Designing a minibinder against a GntR family transcriptional regulator from Bacillales

Target sequence, which may be one domain of the protein: MGMEPGAKLIKTEVLTLPVYLQKITGIKDAVHIKRLRYADNIPIGVENNYYPVELGEKIKQYDLNKVSLYDLLEQELGIMSIEAEQKIRSKQVKKGDSKLLKVSPTTSVLIAERKLMDLNGHFVEYERAAYRADMYSFNIKLSRKK

Starting binder, 74 residues: GIREVTIRARRLSPNRVRVTLDIVDERGNIRRIEREVDAPESPVYPFLPQAGSSTVIPPPPGEEEVEVTIRASS

Folding the sequences together gives this model.
């Protein structure tokens, strides 16, 4: 009860990116990290993260079942992002993801795609994540302040 | 309804970040909201929302408060 959100490492690999990811990231080879997000032992999302090989090899040295990748980049690896883009839309869950999330293949997910660039304008991270839309939403509040 | 939201965060200077939202409704109409905020020496990714949480960006003086929620139709 009251458990913190968690992650489970599904796999890591080094690969030559398919062309569409090369276009998105601007790099040819990457470290791919796939994780299952959960809350209170319920799977809520599948996250696929891609990094330049040198950076990704450093990331792999940490316990990927425990670390926050955001905190790792900033606090441990000294990566300062100066540009980020995120696109969010609804889609039907992919077949493999439906099995990991333990949902029917007709289930809707929110797809969040994110790209980060560092101080020099170099690619840092691309993430494609799928979250159960029946449990979660994305909220942005542009509030009047003070 | 909302079909798609694109959020961009870009550091303009050591103290300033620009956040832009492009909101596409179910009819394909696009609304753009842009804010500049004080954010000294911080990375920009915290301005991107995470699933199940909210990101709050104060509006400039004289501008209207706006809330955007993205969810699948139930």
């Amino acid at each position: 009860m009251g458990m913190e959100p968690g992650a489970k490492l599904i796999k890591t690999e080094v690969l030559t990116l398919p062309v569409y990811l090369q276009k998105i990231t601007g790099i040819k080879d990457a470290v791919h990290i796939k994780r299952l997000r959960y809350a209170d032992n319920i799977p809520i999302g599948v996250e696929n993260n891609y990094y330049p090989v040198e950076l990704g090899e450093k990331i792999k040295q940490y316990d990927l079942n425990k670390v926050s990748l955001y905190d790792l980049l900033e606090q441990e690896l000294g990566i300062m992002s100066i540009e980020a883009e995120q696109k969010i839309r609804s889609k039907q869950v992919k077949k493999g993801d439906s099995k990991l999330l333990k949902v029917s293949p007709t289930t809707s997910v929110l797809i969040a795609e994110r790209k980060l660039m560092d101080l020099n304008g170099h690619f840092v991270e691309y993430e494609r994540a799928a979250y159960r839309a029946d449990m979660y939403s994305f909220n942005i509040k542009l509030s009047r302040k003070k | 309804g909302i079909r798609e939201v694109t959020i961009r965060a870009r550091r303009l200077s050591p103290n300033r970040v620009r956040v832009t939202l492009d909101i596409v409704d179910e009819r394909g109409n696009i609304r753009r909201i842009e804010r500049e905020v004080d954010a000294p020496e911080s990375p920009v990714y915290p301005f991107l929302p995470q699933a199940g949480s909210s990101t709050v960006i104060p509006p400039p003086p004289g501008e209207e408060e706006v809330e955007v929620t993205i969810r699948a139709s139930s």

The site consists mostly of exposed β-strands. The binder's first strand forms backbone hydrogen bonds along target I82 to I88, while its fourth and fifth strands flank target F138 to L142. A binder loop, P43 to G52, runs from the target helix bearing Y70 and E74 across to target Y131 and F138.

All structures and binding outcomes here come from computation, and nothing has been measured. Each variant is made from and compared with the baseline, the best design so far, and its edits carry forward only if it becomes the new baseline.

1. What do V5F, A51V and E67Y do to the starting binder? Prediction: The modelled interface deteriorates. Binder F5 adds packing against target I88 and I140, V51 reaches target Y136, and Y67 stays against target K141. However, binder G52 loses its backbone hydrogen bond with target S137. A branched valine next door may disturb the loop, but the edits' effects cannot be separated.

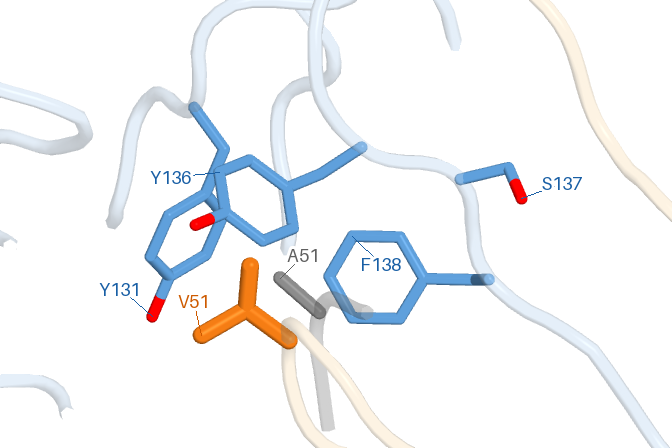
A51V beside target Y131, Y136, S137 and F138, with the old side chain gray, the new one orange and target residues blue. Throughout, dashed lines are the polar contacts of just the one model drawn; only those that persist from model to model count as bonds in the text.

2. How does the binder fare with E4D, V66Y and E67K? Prediction: The modelled interface is about the same. The shorter acid at binder position 4 still meets target K87 and R89. Binder Y66 extends its packing from target L142 to S143 and R144, and K67 touches target N139 as well as K141. The extra contact brings no clear benefit.

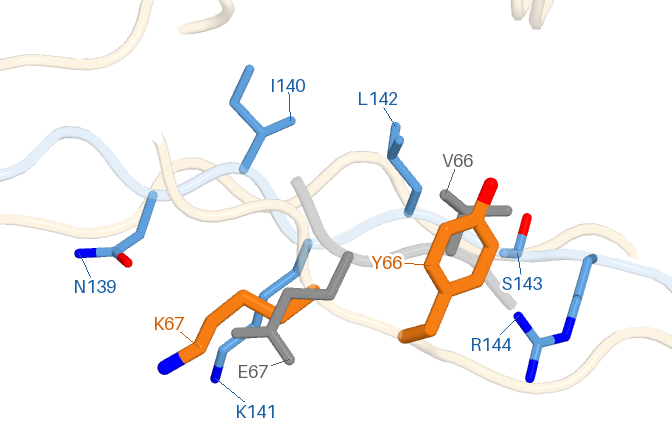
V66Y and E67K along target N139 to R144.

3. What follows from I7L with E63R? Prediction: This pair makes the modelled interface deteriorate. Binder L7 keeps the backbone bond with target Q86 and the contact with I140, but no longer reaches I88. Binder R63 settles against target R144 and K145, while Y45 leaves target L116. Either a poorer hydrophobic fit or the meeting of positive charges could be responsible.

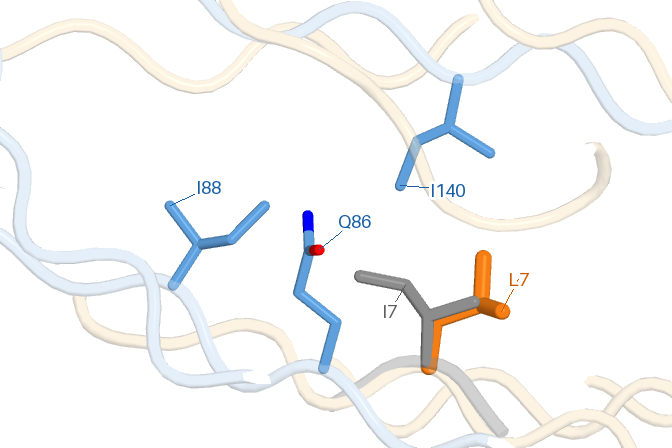
I7L with target Q86, I88 and I140.

4. What does V56D do alone? Prediction: The modelled interface holds steady. Binder V56 rests against target K141, whereas the aspartate finds no lasting partner, despite a charge that could attract lysine. The valine's contact appears dispensable.

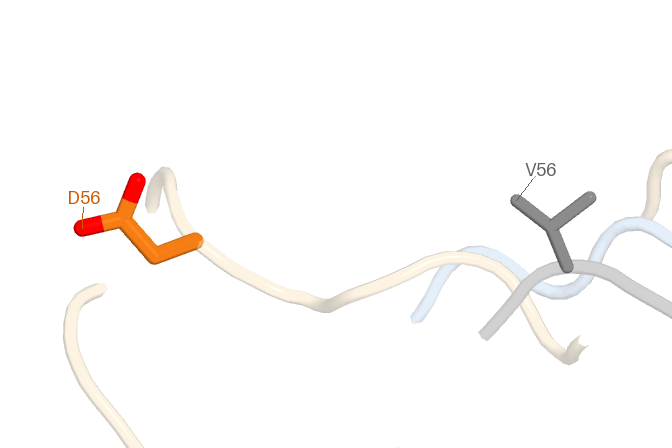
V56D, with the old binder laid onto the new pose and no target residue near enough to draw.

5. What happens with R3G, E4S and A9K? Prediction: The modelled interface deteriorates. Binder position 3 remains marginal, S4 only grazes target K87 and R89 where glutamate rested against them, and K9 keeps the backbone bond with target A84. The loop's contacts shift too: binder P46 gains target Y70, Q86 and R114, while V44 loses target E83 and A84, and Y45 loses target L116. A long lysine near target A84 might crowd the loop, though no variant tests it alone.

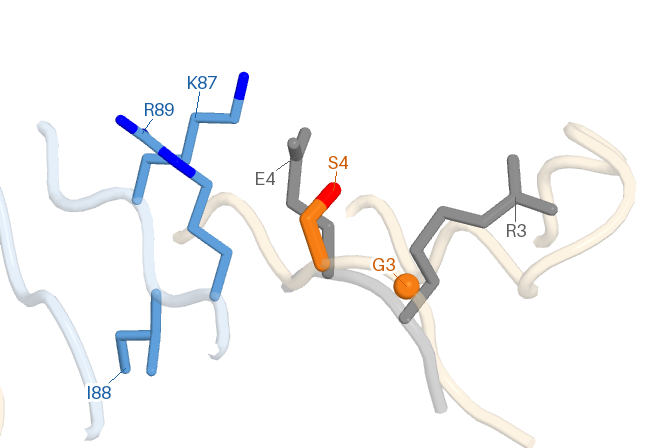
E4S and R3G near target K87, I88 and R89.

6. What comes of E4K and V66I? Prediction: Little changes in the modelled interface. Binder position 4 keeps target R89 but gives up K87, which binder T6 picks up. Binder I66 retains the backbone bond and packing with target L142 and adds R144. Since charge reversal is tolerated here, an acid at position 4 seems unnecessary.

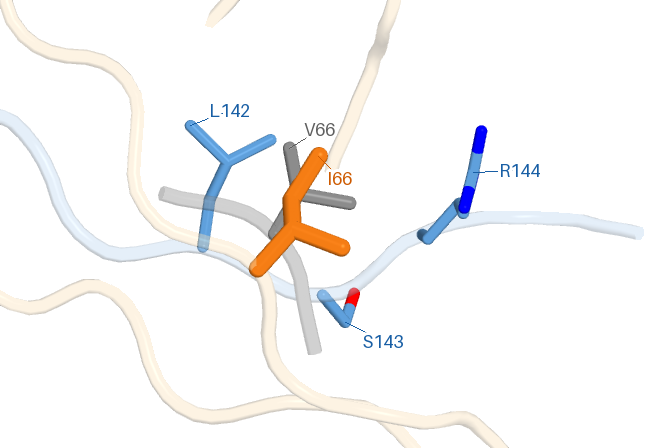
V66I beside target L142, S143 and R144.

7. What is the effect of V44Y? Prediction: With this single edit, the modelled interface deteriorates. Binder V44 hydrogen-bonds through its backbone to target S81 and lies along S81 to A84. Tyrosine instead lies against target Y70, L73 and L116. Binder P43 picks up a bond to target S81, but L48 loses target Q86. The ring probably cannot fit in valine's space and draws this part of the loop off the strand.

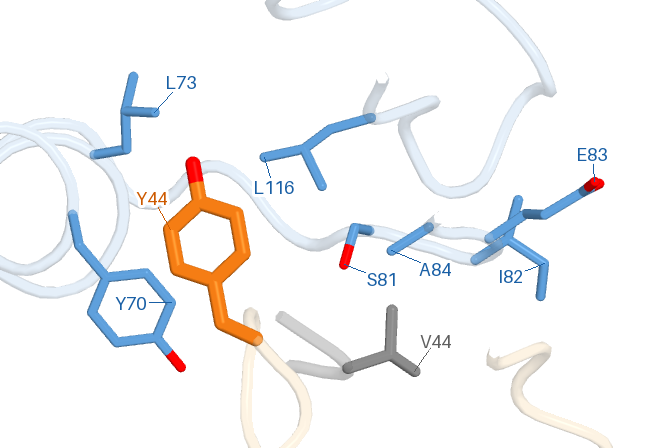
V44Y among target Y70, L73, S81 to A84 and L116.

8. How do P43S and S54T play out? Prediction: The modelled interface improves, and this variant becomes the baseline. Binder P43 rested on target E74 and M80. Serine meets target Y70, bonds through its backbone to E74, and hydrogen-bonds to the backbone of S81. Binder Y45 also gains packing and a hydrogen bond with target R114, while T54 stays against target N139. A small hydroxyl side chain plausibly suits the exposed backbone at target S81, although S54T may contribute.

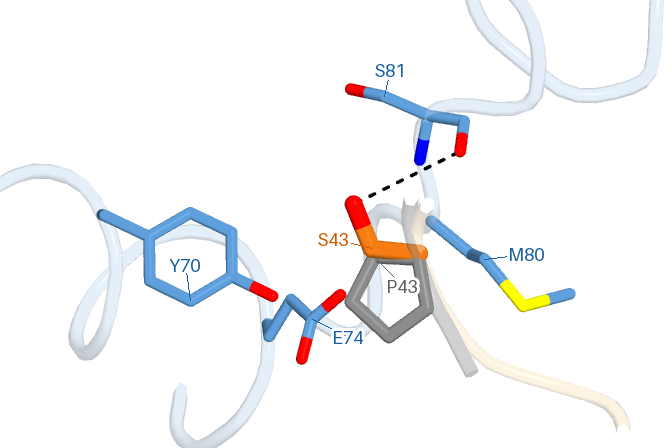
P43S with target Y70, E74, M80 and S81.

9. What does P59L bring? Prediction: The modelled interface improves, so L59 joins the baseline. Both residues lie against target L142, S143 and R144, but leucine adds a backbone hydrogen bond with S143. Proline lacks an amide hydrogen, so replacing it likely lets the strand pairing extend. Binder E65 and E67 also gain hydrogen bonds to target R144 and N139, respectively, though binder I33 and V66 stop packing against target L142.

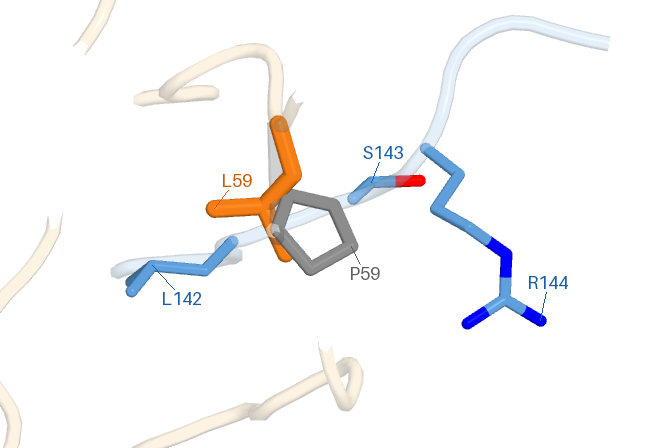
P59L alongside target L142, S143 and R144.

10. Where do S43F, S53V and L59D lead? Prediction: The modelled interface deteriorates sharply. Binder F43 loses serine's contacts with target Y70, E74 and S81, and neighbouring V44 loses its backbone pairing with target S81. Binder position 53, already peripheral, has no stable contact. Binder D59 still touches target S143 but loses the backbone bond there and the packing with L142 and R144. Weakening both regions together may explain the size of the decline.

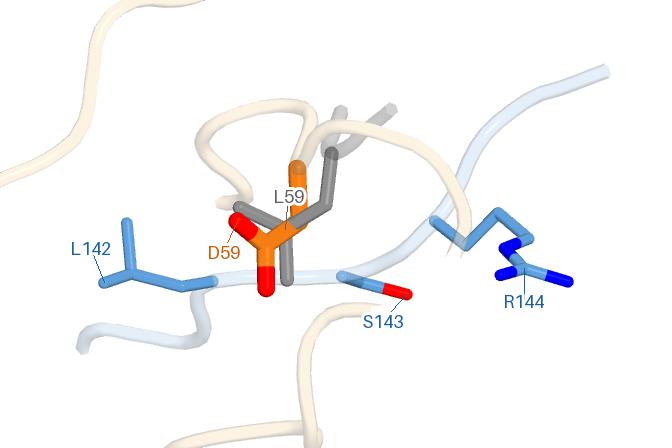
L59D alongside target L142, S143 and R144.

11. What happens with E4L, S42G and A51P? Prediction: The modelled interface improves, and all three edits enter the baseline. Binder L4 touches target R89 but gives up the salt bridge there and the contact with K87, while position 42 stays at the fringe. Binder P51 adds target Y136 to Y131 and F138, and S43 gains a hydrogen bond to target Y70. Valine at 51 also reached Y136 in variant 1, but here binder G52 keeps its backbone bond. Proline may fit this aromatic patch while preserving the loop's shape, though its share of the gain is unknown.

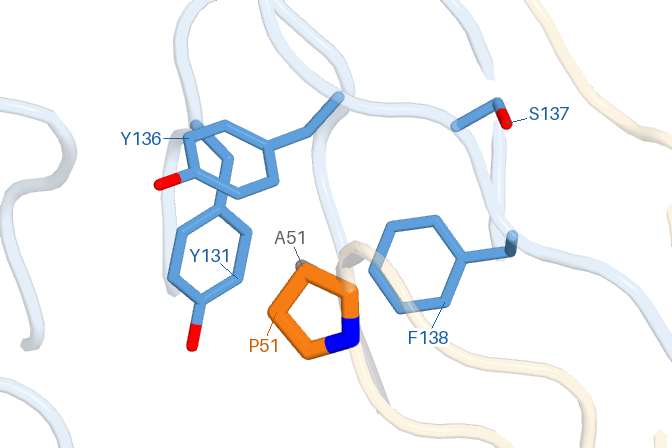
A51P beside target Y131, Y136, S137 and F138.

12. How does a variant with R8E and L59V compare? Prediction: The modelled interface stays roughly level. Binder position 8 loses its salt bridge with target E85, while E65 gains one with target R144. Binder V59 preserves leucine's packing and its backbone bond with target S143. This suggests that valine can serve at 59, though gains and losses may be cancelling.

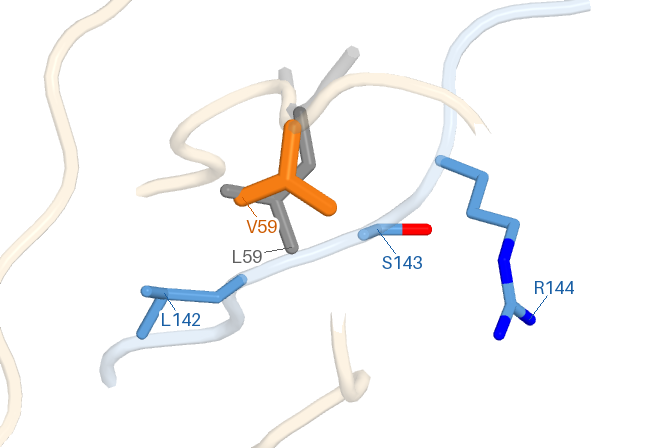
L59V alongside target L142, S143 and R144.

13. What results from R11V, Q50Y and I70M? Prediction: Together they cause the modelled interface to deteriorate. Binder V11 retains arginine's contacts with target I82, and position 50 still makes only glancing contact. Binder M70 keeps target I88 and the backbone bond with F138, but trades packing against F138 for R89. Farther away, binder S43 and V44 lose their hydrogen bonds to the backbone of target S81. Either loss could matter.

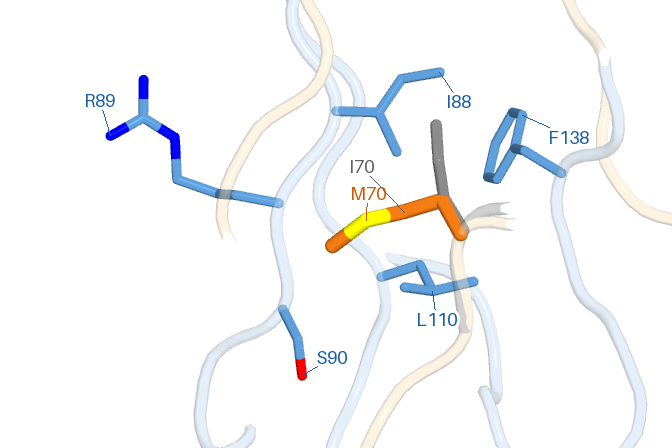
I70M among target I88, R89, S90, L110 and F138.

14. What about P46M, I57M and R71Y? Prediction: The modelled interface deteriorates severely, and the binder can no longer be placed reliably on the target. In the baseline, binder I57 pairs with the backbone of target K141 and S143 and rests against L142, while binder P46 and R71 only brush the target. Losing a stiff proline and a strand-favoring isoleucine might loosen the binder, but there are no dependable new contacts to show why it fares so poorly.

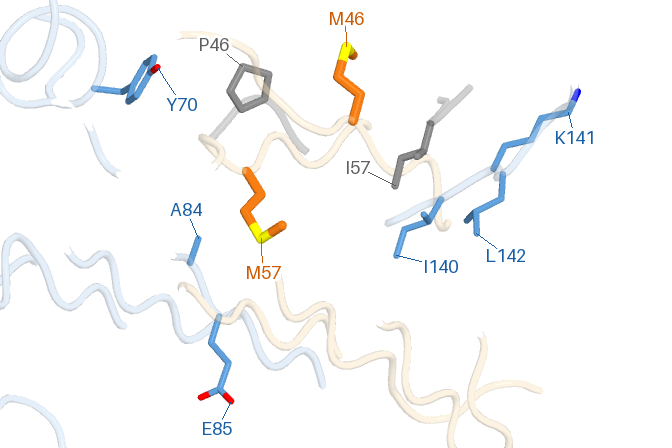
I57M and P46M, with the variant laid onto the baseline's pose, near target Y70, A84, E85 and I140 to L142.

15. What does V66L do alone? Prediction: The modelled interface is essentially unchanged. The backbone bond with target L142 persists, and binder E65 gains a salt bridge with target R144. As with tyrosine and isoleucine earlier, the pairing at position 66 seems to matter more than the side chain.

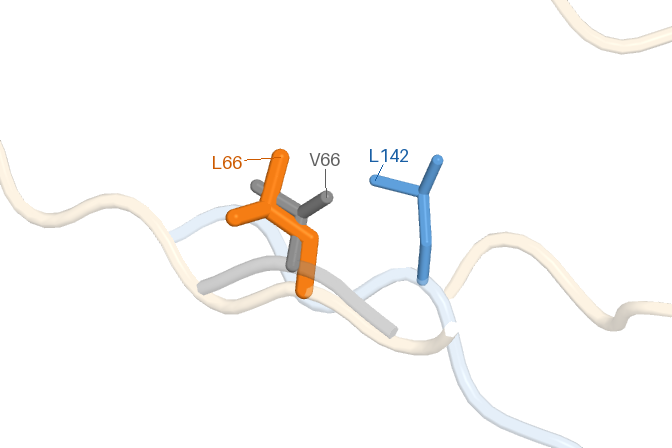
V66L next to target L142.

16. How does the binder respond to V5I? Prediction: There is no clear shift in the modelled interface. Binder I5 keeps the backbone bond with target I88 and adds packing against it. Meanwhile, target I140 loses binder I7 and P49 and gains I57. The larger side chain may simply redistribute hydrophobic contact.

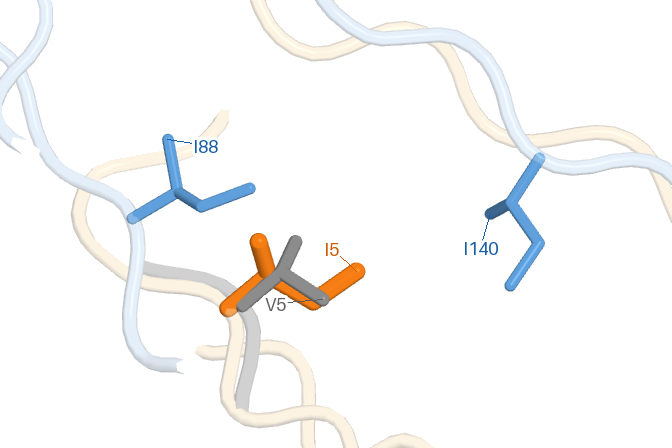
V5I with target I88 and I140.

17. What follows from P49I and E65P? Prediction: The modelled interface deteriorates. Binder I49 keeps target I140 and gains packing and a hydrogen bond with Q86, but leaves I88 and F138. Binder P65 still touches target R144 but loses glutamate's hydrogen bonds to S143 and the R144 backbone, which proline's side chain cannot supply. The hydrophobic and polar losses may both contribute.

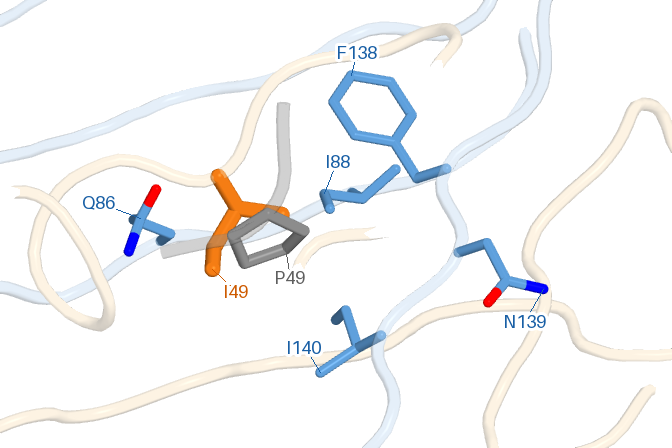
P49I among target Q86, I88 and F138 to I140.

The best design overall is variant 11, which carries E4L, S42G, P43S, A51P, S54T and P59L. Its modelled interface improves greatly on the starting one and is predicted with confidence.

Final sequence: GIRLVTIRARRLSPNRVRVTLDIVDERGNIRRIEREVDAPEGSVYPFLPQPGSTTVIPLPPGEEEVEVTIRASS

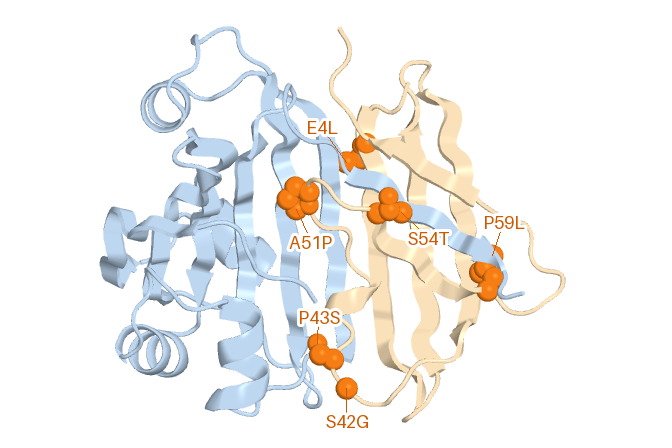
The final complex, with the target pale blue, the binder pale orange and side chains that differ from the start as orange spheres.

What does this target want from a binder? The predictions favor extensive backbone pairing: binder positions 5, 7, 9 and 11 along target I82 to I88, and positions 55, 57, 59, 66, 68 and 70 around target F138 to S143. The clearest single gain is at binder 59, where a nonpolar residue with a free backbone amide is favored, either leucine or apparently valine.

They also favor closely fitting nonpolar side chains, with binder I7, P49 and I70 over the patch formed by target I88, F138 and I140, and binder P51 against target Y131, Y136 and F138. Near target S81, they favor a small hydrogen-bonding residue at binder 43 and a compact valine at 44. Near target S143 and R144, binder E65 supplies polar contacts. Most of these preferences rest on combined edits and remain tentative.

Binder positions 4, 56 and 66 appear more forgiving. The predictions weigh against an aromatic ring at 44 and, less certainly, a ring at 43, aspartate at 59 or proline at 65. Added side-chain contact is generally not favored when it costs backbone pairing.